The target is the DNA repair protein RadC from Bacteroidota, possibly a single domain of it: MKDLNNSVVAEIQISYKPAISDKPIIKTALDAYTIMRKYFNPDTIAYKEQLVIMYLNSLGRVIGVYGLSEGGTKFTIADIKIVFTIALNTASSAFIIAHNHPSGNLKPSQADIDLTSRLREAAKLMDMKLLDHLIISPFGREFFSFENDIL

The starting design is a 91-residue minibinder: GKSEIEEIAELAKGDNNFKLLLAILLVFAKDDKKEVEKVVEKLIKAIKKKKGPIKVKVTIKYNGSSITMESKLTPKSIKILEKFLKELEKQ

Predicted complex (target, then binder):
């Protein structure tokens, strides 16, 4: 049972981290990784799971990158509403999600697989595409891509 | 070829609140398909009884969290809801 006064319930903060002055076009999983990794807190990436979402327009150009949750592995139904609310407010047509495994193990959990499946189907209803889901290691520059790597 | 879900999205084009309602119901259906089916059936019944536009408020409680979605539904929504219900039954 979640504490009703944690950051998810009490107030949902959407933060921009506009470290990128240009809005590049994303063509590969490595492109996405290179940008999204910068939005993980280097002080906590080996200790806490974070979820980061990158929104793209129809040309594949980055619109923005948002941190959605920290300190938990559980993706709530309220988080899903926020994902698509941001998409509507930014006129996004696609998105990529990324989260880290503090251990460095890149193998997706069943929860990661289920989340990806749920978001992919919900995105279709919103006229959007989930282009990829990245799992990021705190160590080195390794990642797993749901679209490109073998489960 | 377009999936049934993509066809539903096209039929609901321009109605972002309705699409959001359906998207959330689809996600929740993974956890409680029967409850989602019951909600959709109630919505269809309410539109048919009113024979005109209705405003609905759907509240979902899940793992101690609660969200509320509002939508304006019309008789045109019936076809979309029936198609959505049929898609849920396949899953």
């Amino acid at each position: 049972m979640k504490d009703l006064n944690n950051s998810v319930v009490a107030e949902i903060q959407i933060s921009y981290k506009p470290a990128i002055s240009d809005k590049p076009i994303i063509k590969t999983a490595l492109d996405a990784y290179t940008i999204m990794r910068k939005y993980f807190n280097p002080d906590t990436i080996a200790y806490k799971e974070q979820l980061v979402i990158m929104y793209l327009n129809s040309l594949g150009r980055v619109i923005g990158v948002y941190g959605l949750s920290e300190g938990g592995t559980k993706f709530t139904i309220a988080d899903i509403k926020i994902v698509f609310t941001i998409a509507l407010n930014t006129a996004s047509s696609a998105f990529i999600i990324a989260h880290n495994h503090p251990s460095g193990n890149l193998k997706p959990s069943q929860a990661d697989i289920d989340l990806t499946s749920r978001l992919r189907e919900a995105a279709k209803l919103m006229d959007m595409k989930l282009l990829d889901h990245l799992i990021i290691s705190p160590f080195g520059r390794e990642f797993f891509s749901f679209e490109n790597d073998i489960l | 070829g377009k999936s049934e879900i993509e066809e539903i999205a096209e039929l609901a084009k321009g109605d972002n609140n309705f699409k959001l309602l359906l998207a959330i119901l689809l996600v929740f259906a993974k956890d409680d398909k029967k409850e989602v089916e019951k909600v959709v059936e109630k919505l269809i019944k309410a539109i048919k009884k009113k024979k005109g536009p209705i405003k609905v408020k759907v509240t979902i409680k899940y793992n101690g969290s609660s969200i509320t979605m509002e939508s304006k539904l019309t008789p045109k929504s019936i076809k979309i809801l029936e198609k959505f219900l049929k898609e849920l039954e396949k899953q």

The site is a largely helical face of the target, where nonpolar I77, I80, L125 and M126 lie among charged K81, R118, E121 and D127. The binder lays its second helix across this face, with its first helix against target K124 and L125 and its second strand beside target I77, A78 and K81. All structures and binding effects here are computed, not measured, and may be mistaken.

Model output for K19Q/L20F/L22K/Y62L: greatly impaired binding to the target. No reliable complex emerges. In the starting design, binder K19 forms a salt bridge with target D127, while binder L20 and L22 rest on target M126 and L125. Glutamine gives up the charge pair and lysine puts a charge beside a nonpolar surface, but any of the replacements could contribute. The starting design stays.

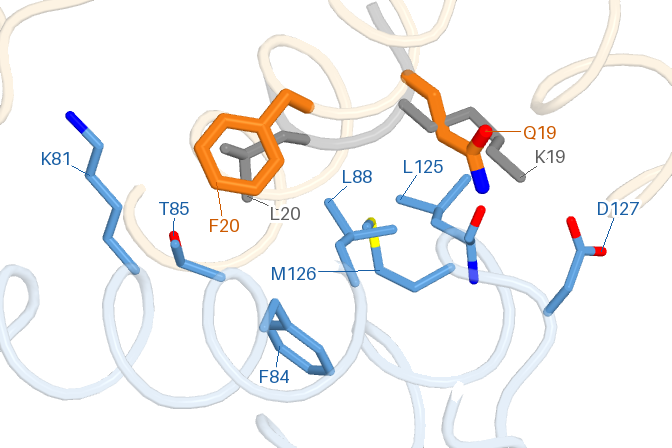
L20F and K19Q on the earlier pose near target F84, M126 and D127, with old side chains gray, new ones orange and target residues blue. The close-ups each come from a single predicted structure, whose polar contacts are dashed; the text goes by what most predictions agree on, which may be fewer bonds.

Per the model, K30R/I67V probably enhances recognition of the target by a wide margin. Binder K30 only leans on target R118, whereas arginine also hydrogen-bonds to target S117, despite the like charge nearby. Binder V67 keeps isoleucine's contacts with target I77 and A78 and adds K81. Binder I60 and S65 now reach target I77 and T76, so the smaller valine may let the strands settle closer. This pair is carried forward as the running best.

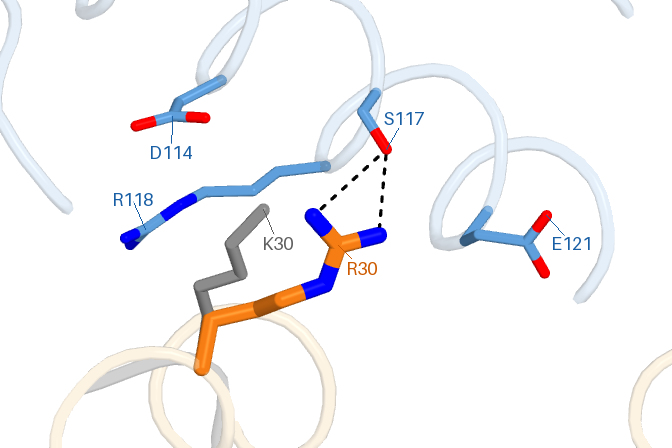
K30R beside target D114, S117, R118 and E121.

In the I5A/K19Y/L20Y/L26W variant, the predicted bond with the target is far weaker than in the running best. The model finds no convincing placement. Alanine shortens binder I5, which covers target K124 and L125, and tyrosine at 19 cannot form the salt bridge to target D127. The aromatics at 20 and 26 may also crowd surfaces that leucine fits.

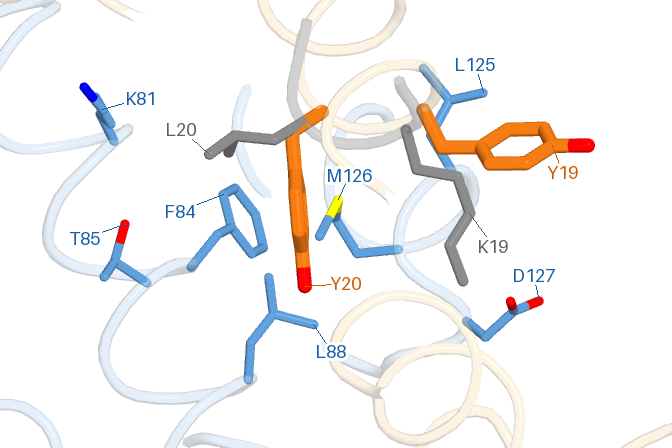
L20Y and K19Y on the earlier pose near target K81, F84, M126 and D127.

What K19R/I24T/L26Y produces, where the target is concerned, is tighter predicted binding. Binder R19 keeps the salt bridge to target D127 and also lies against target M126, hydrogen-bonding to its backbone. Binder Y26 trades leucine's contact with target L125 for R118 and A122, retains E121, and makes a backbone hydrogen bond with R118. Binder T24 touches only target I80, where isoleucine also reaches I77 and K81, but binder L20 and A23 now meet target F84. The helix seems to sit better overall, and these replacements all enter the running best.

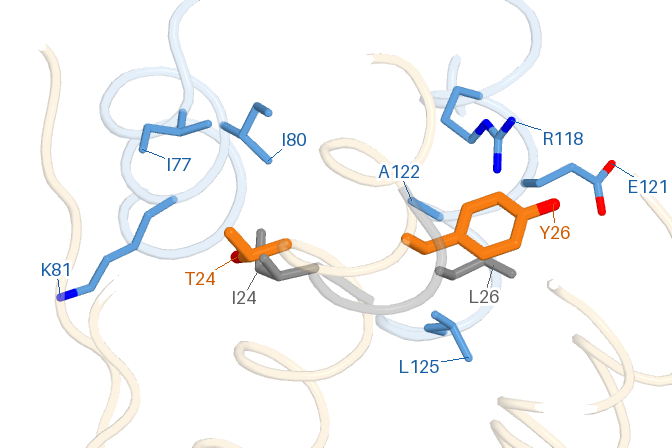
L26Y and I24T among target I80, R118, E121 and A122.

Model output for I8F/Y62L: severely impaired binding to the target. Binder I8 and Y62 touch target L125 and I77 in the running best, and the variant has no dependable pose. Both new side chains are hydrophobic, which suggests that shape matters as well as greasiness, either at the interface or within the binder's fold.

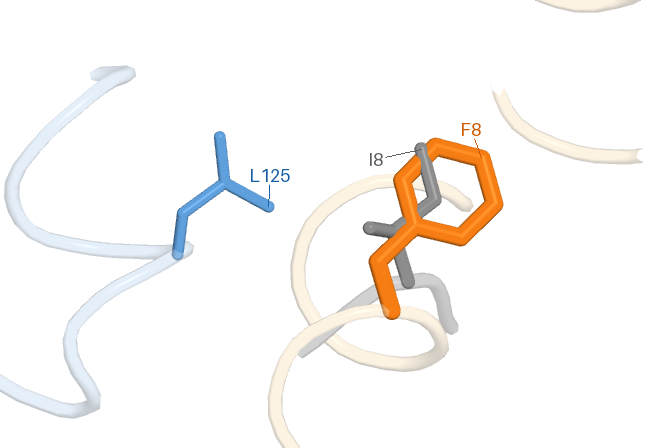
I8F beside target L125.

Per the model, Y26Q/M69I probably impairs recognition of the target a great deal. Binder Q26 touches only target L125, giving up tyrosine's hold on R118, E121 and A122. The branched I69 hardly reaches target K81, on which the longer methionine rests. The salt bridge from binder R19 and the packing on target F84 also vanish, so the loss spreads beyond the replaced positions.

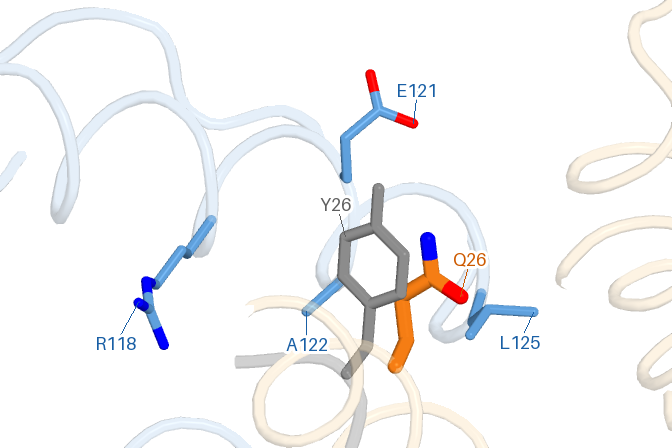
Y26Q near target R118, E121, A122 and L125.

In the K13R/F28V/Q91L variant, the modelled bond with the target is weaker than in the running best. Binder R13 gains a salt bridge to target D127, which lysine only grazes. However, V28 retains little of phenylalanine's contact with target I77, and L91 loses a marginal one with target R118. Binder Y26 also lets go of R118, and binder T68 loses its backbone hydrogen bond to target K81. A new charge pair apparently cannot make up for these losses.

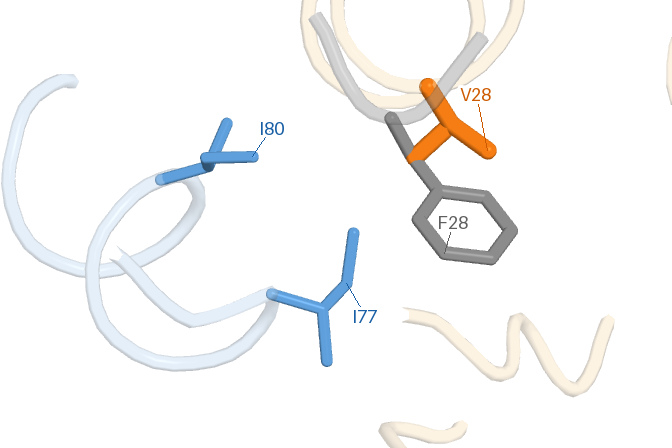
F28V next to target I77 and I80.

What K13L/T24I/Y26H/S65A produces, where the target is concerned, is much weaker predicted binding. The binder shifts. Its L13 makes no lasting contact, I24 regains target I77 and K81, and A65 rests on target T76. Binder H26 meets target E121 and L125 but leaves R118 and A122, and the R19 salt bridge breaks. This resembles the glutamine variant, hinting that tyrosine at 26 helps hold the helix in position.

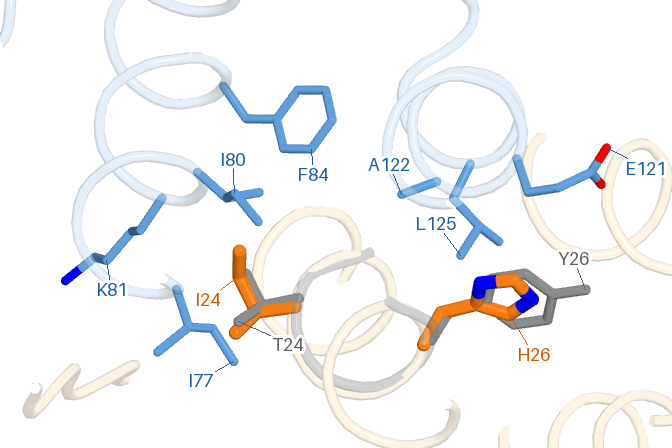
Y26H and T24I near target I77, I80, E121 and L125, with the old binder laid onto the new pose.

Model output for L22V/A23E: strongly impaired binding to the target. No trustworthy arrangement is found. Binder L22 is only at the edge of target L125, but A23 nestles among target F84, L125 and M126. Glutamate would force a larger, charged group into that nonpolar spot, making it the likelier cause.

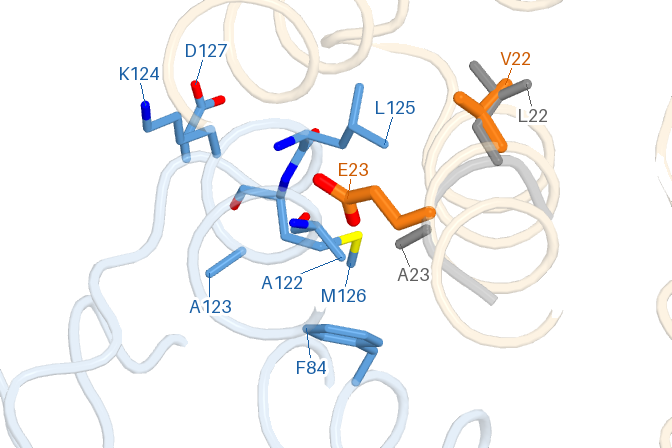
A23E and L22V on the earlier pose near target F84, L125 and M126.

Per the model, V27H/V67Q/Q91D probably impairs recognition of the target severely. The complex is too uncertain to show new contacts. Binder V27 normally sits against target I80, R118 and L119, and binder V67 against target I77 and K81. Larger, polar side chains plausibly suit neither place. Binder Q91, which only brushes target R118, seems less important.

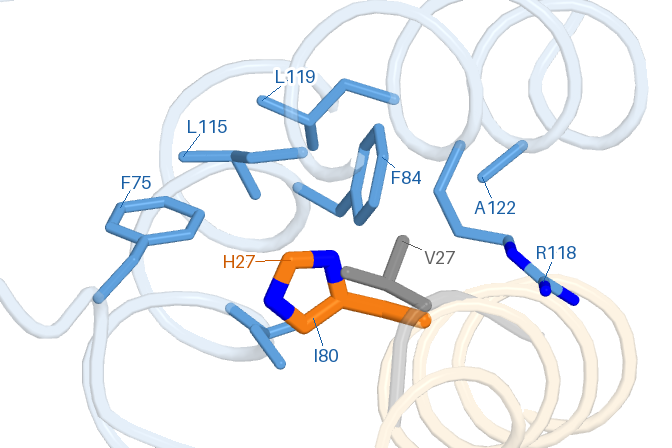
V27H on the earlier pose among target I80, L115, R118 and L119.

In the A9K/K13F/A29I variant, the computed bond with the target is much weaker than in the running best. The binder finds no settled position. Its A9 lies directly on target L125, probably with little room for lysine. Binder K13 and A29 only skim target D127 and R118, so their contacts say little about their share of the loss.

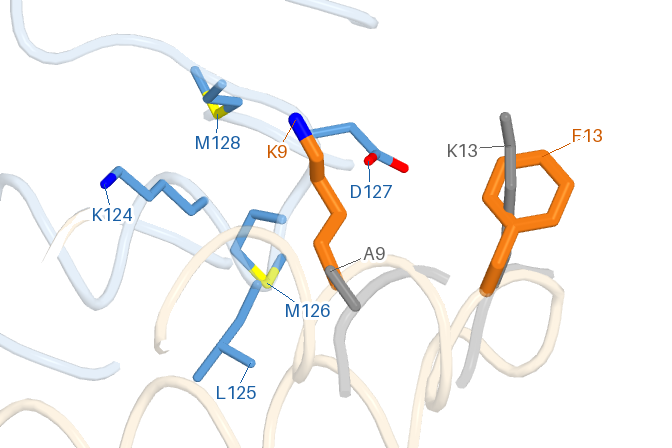
A9K and K13F on the earlier pose near target K124, L125 and D127.

What I5F/I60V/S66Y produces, where the target is concerned, is far weaker predicted binding. Binder F5 keeps target L125 but exchanges K124 for E121, and the shorter V60 falls away from target I77. Binder Y66 reaches target V8, outside the main site, where serine only skirts I77 and A78. Binder R19 also loses its hydrogen bond to target M126, and T24 leaves target I80. The added rings may be unseating the central helix.

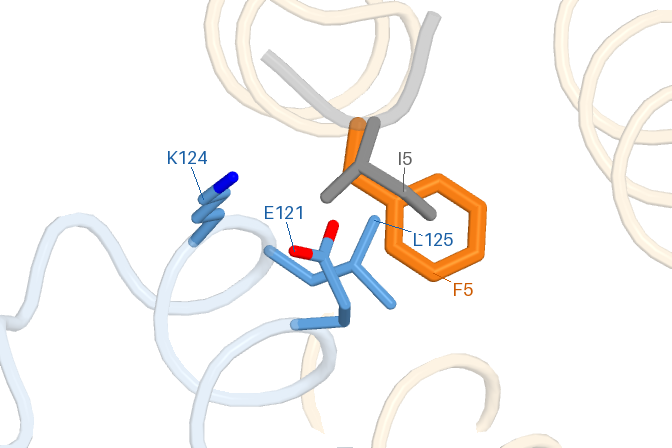
I5F near target E121, K124 and L125, with the old binder laid onto the new pose.

Model output for L20Y/A23L/N63Y/S65F: heavily impaired binding to the target. Every replacement adds bulk, and no credible pose remains. Binder L20 and A23 already lie against target F84, so crowding there is a reasonable guess. Binder N63 and S65 have only glancing contacts around target K74 and T76, and the effect of rings there is unclear.

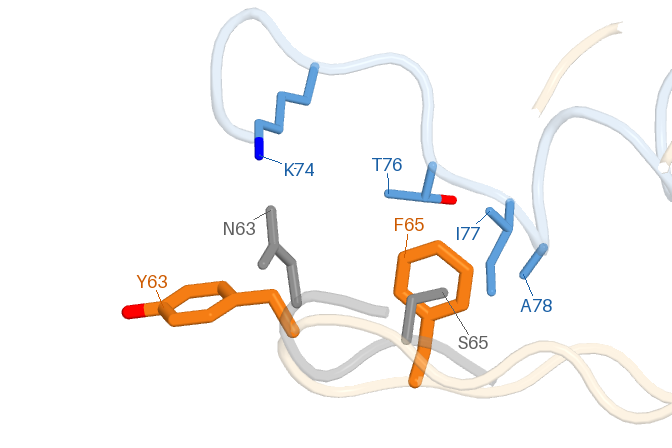
S65F and N63Y on the earlier pose beside target K74, T76, I77 and A78.

Per the model, I5K/A9L/N16H/Y26R probably impairs recognition of the target greatly. The binder docks differently. Its K5 hydrogen-bonds to the backbone of target I150, L9 touches target N148, H16 meets target R120 and E147, and R26 has no stable partner. The original residues cover target K124, L125, L88 and the stretch from R118 to A122. The new contacts probably reflect displacement from that site, and they do not compensate for it.

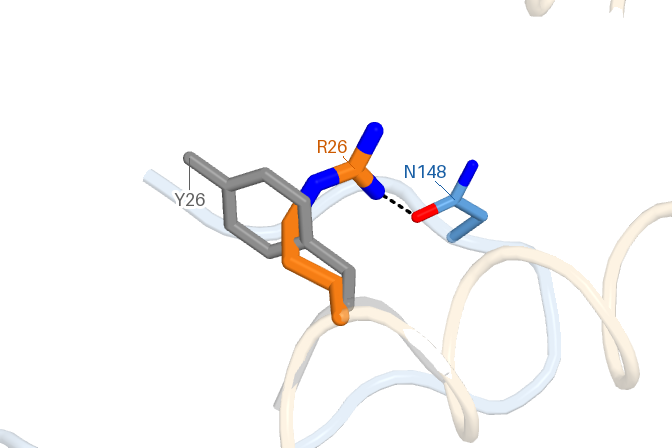
Y26R with target N148, the old binder laid onto the new pose.

In the A9H/R19D/A23K variant, the expected bond with the target is far weaker than in the running best. The model cannot place the binder with confidence. Aspartate at 19 would face target D127 with a like charge in place of the salt bridge. Histidine and lysine replace the alanines that sit close against target L125, likely adding both crowding and unwelcome polarity.

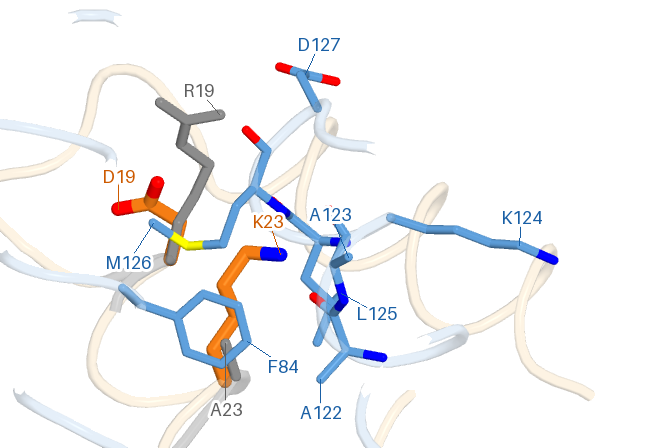
A23K and R19D on the earlier pose near target F84, L125, M126 and D127.

What K13R/R30G/I60L/Y62S produces, where the target is concerned, is tighter predicted binding. Binder R13 again forms a salt bridge with target D127, this time with F28 intact. Glycine at 30 gives up arginine's hydrogen bond to the backbone of target F75 and its packing on D114, L115 and R118, but may relieve repulsion from R118. Binder L60 touches target I77 more lightly than isoleucine, while S62 keeps that contact as tyrosine does. The contacts only partly explain the gain, and the whole set becomes the running best.

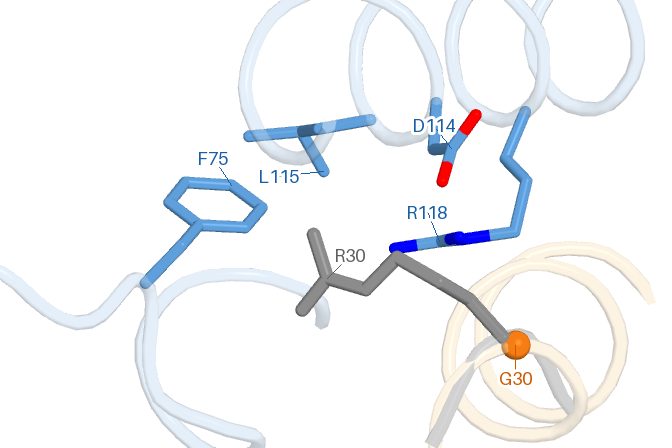
R30G near target F75, D114, L115 and R118.

Model output for L20W/T68M/M69Q/F84V: greatly impaired binding to the target. No well-defined complex forms. Tryptophan may be too large for the place binder L20 occupies against target K81 and F84. Binder T68 and M69 hold target K81 through a backbone hydrogen bond and side-chain packing, which the replacements could disturb. The binder's own F84 scarcely meets target L125, so any effect of shrinking it may come through the fold.

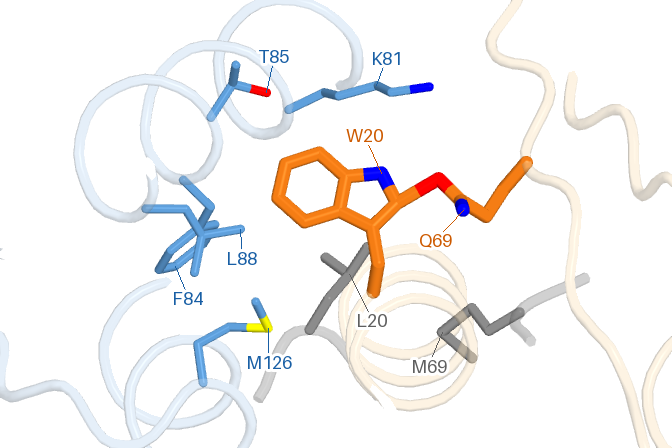
L20W and M69Q on the earlier pose near target K81, F84 and M126.

The best design overall carries K13R/K19R/I24T/L26Y/K30G/I60L/Y62S/I67V, and is predicted to bind far better than the start, with a confidently modelled interface: GKSEIEEIAELARGDNNFRLLLATLYVFAGDDKKEVEKVVEKLIKAIKKKKGPIKVKVTLKSNGSSVTMESKLTPKSIKILEKFLKELEKQ

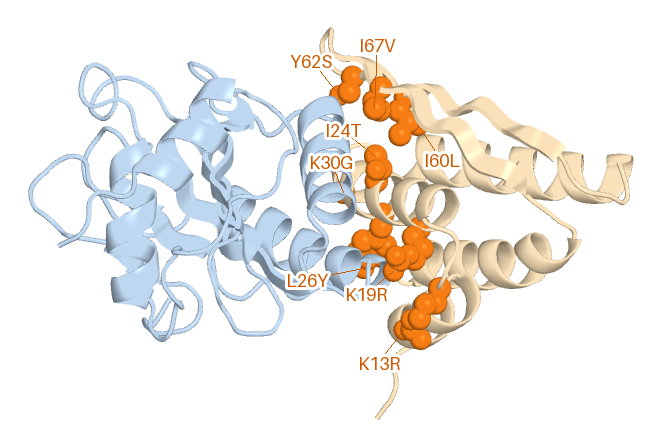
The final complex, with the target pale blue, the binder pale orange and side chains that differ from the start as orange spheres.

Because replacements always come in groups, the preferences at single positions are inferences. The predictions favor a compact nonpolar center, with binder L20, A23 and V27 against the surface formed by target I80, F84, L119, L125 and M126, and binder I5, I8 and A9 covering L125. Around that center they favor arginines at binder 13 and 19 for target D127, and tyrosine at 26 over target E121 and A122. Target I77 and K81 are well served by binder F28, V67 and M69, together with the backbone of T68. Positions 30 and 62 can be small.

The predictions disfavor bulk or charge in place of the alanines at 9 and 23, aromatic rings at 20, larger polar residues at 27 and 67, and loss of the positive charge at 19. Above all, they favor keeping the second helix seated, since new contacts at the edges repeatedly fail to offset lost ones along that helix.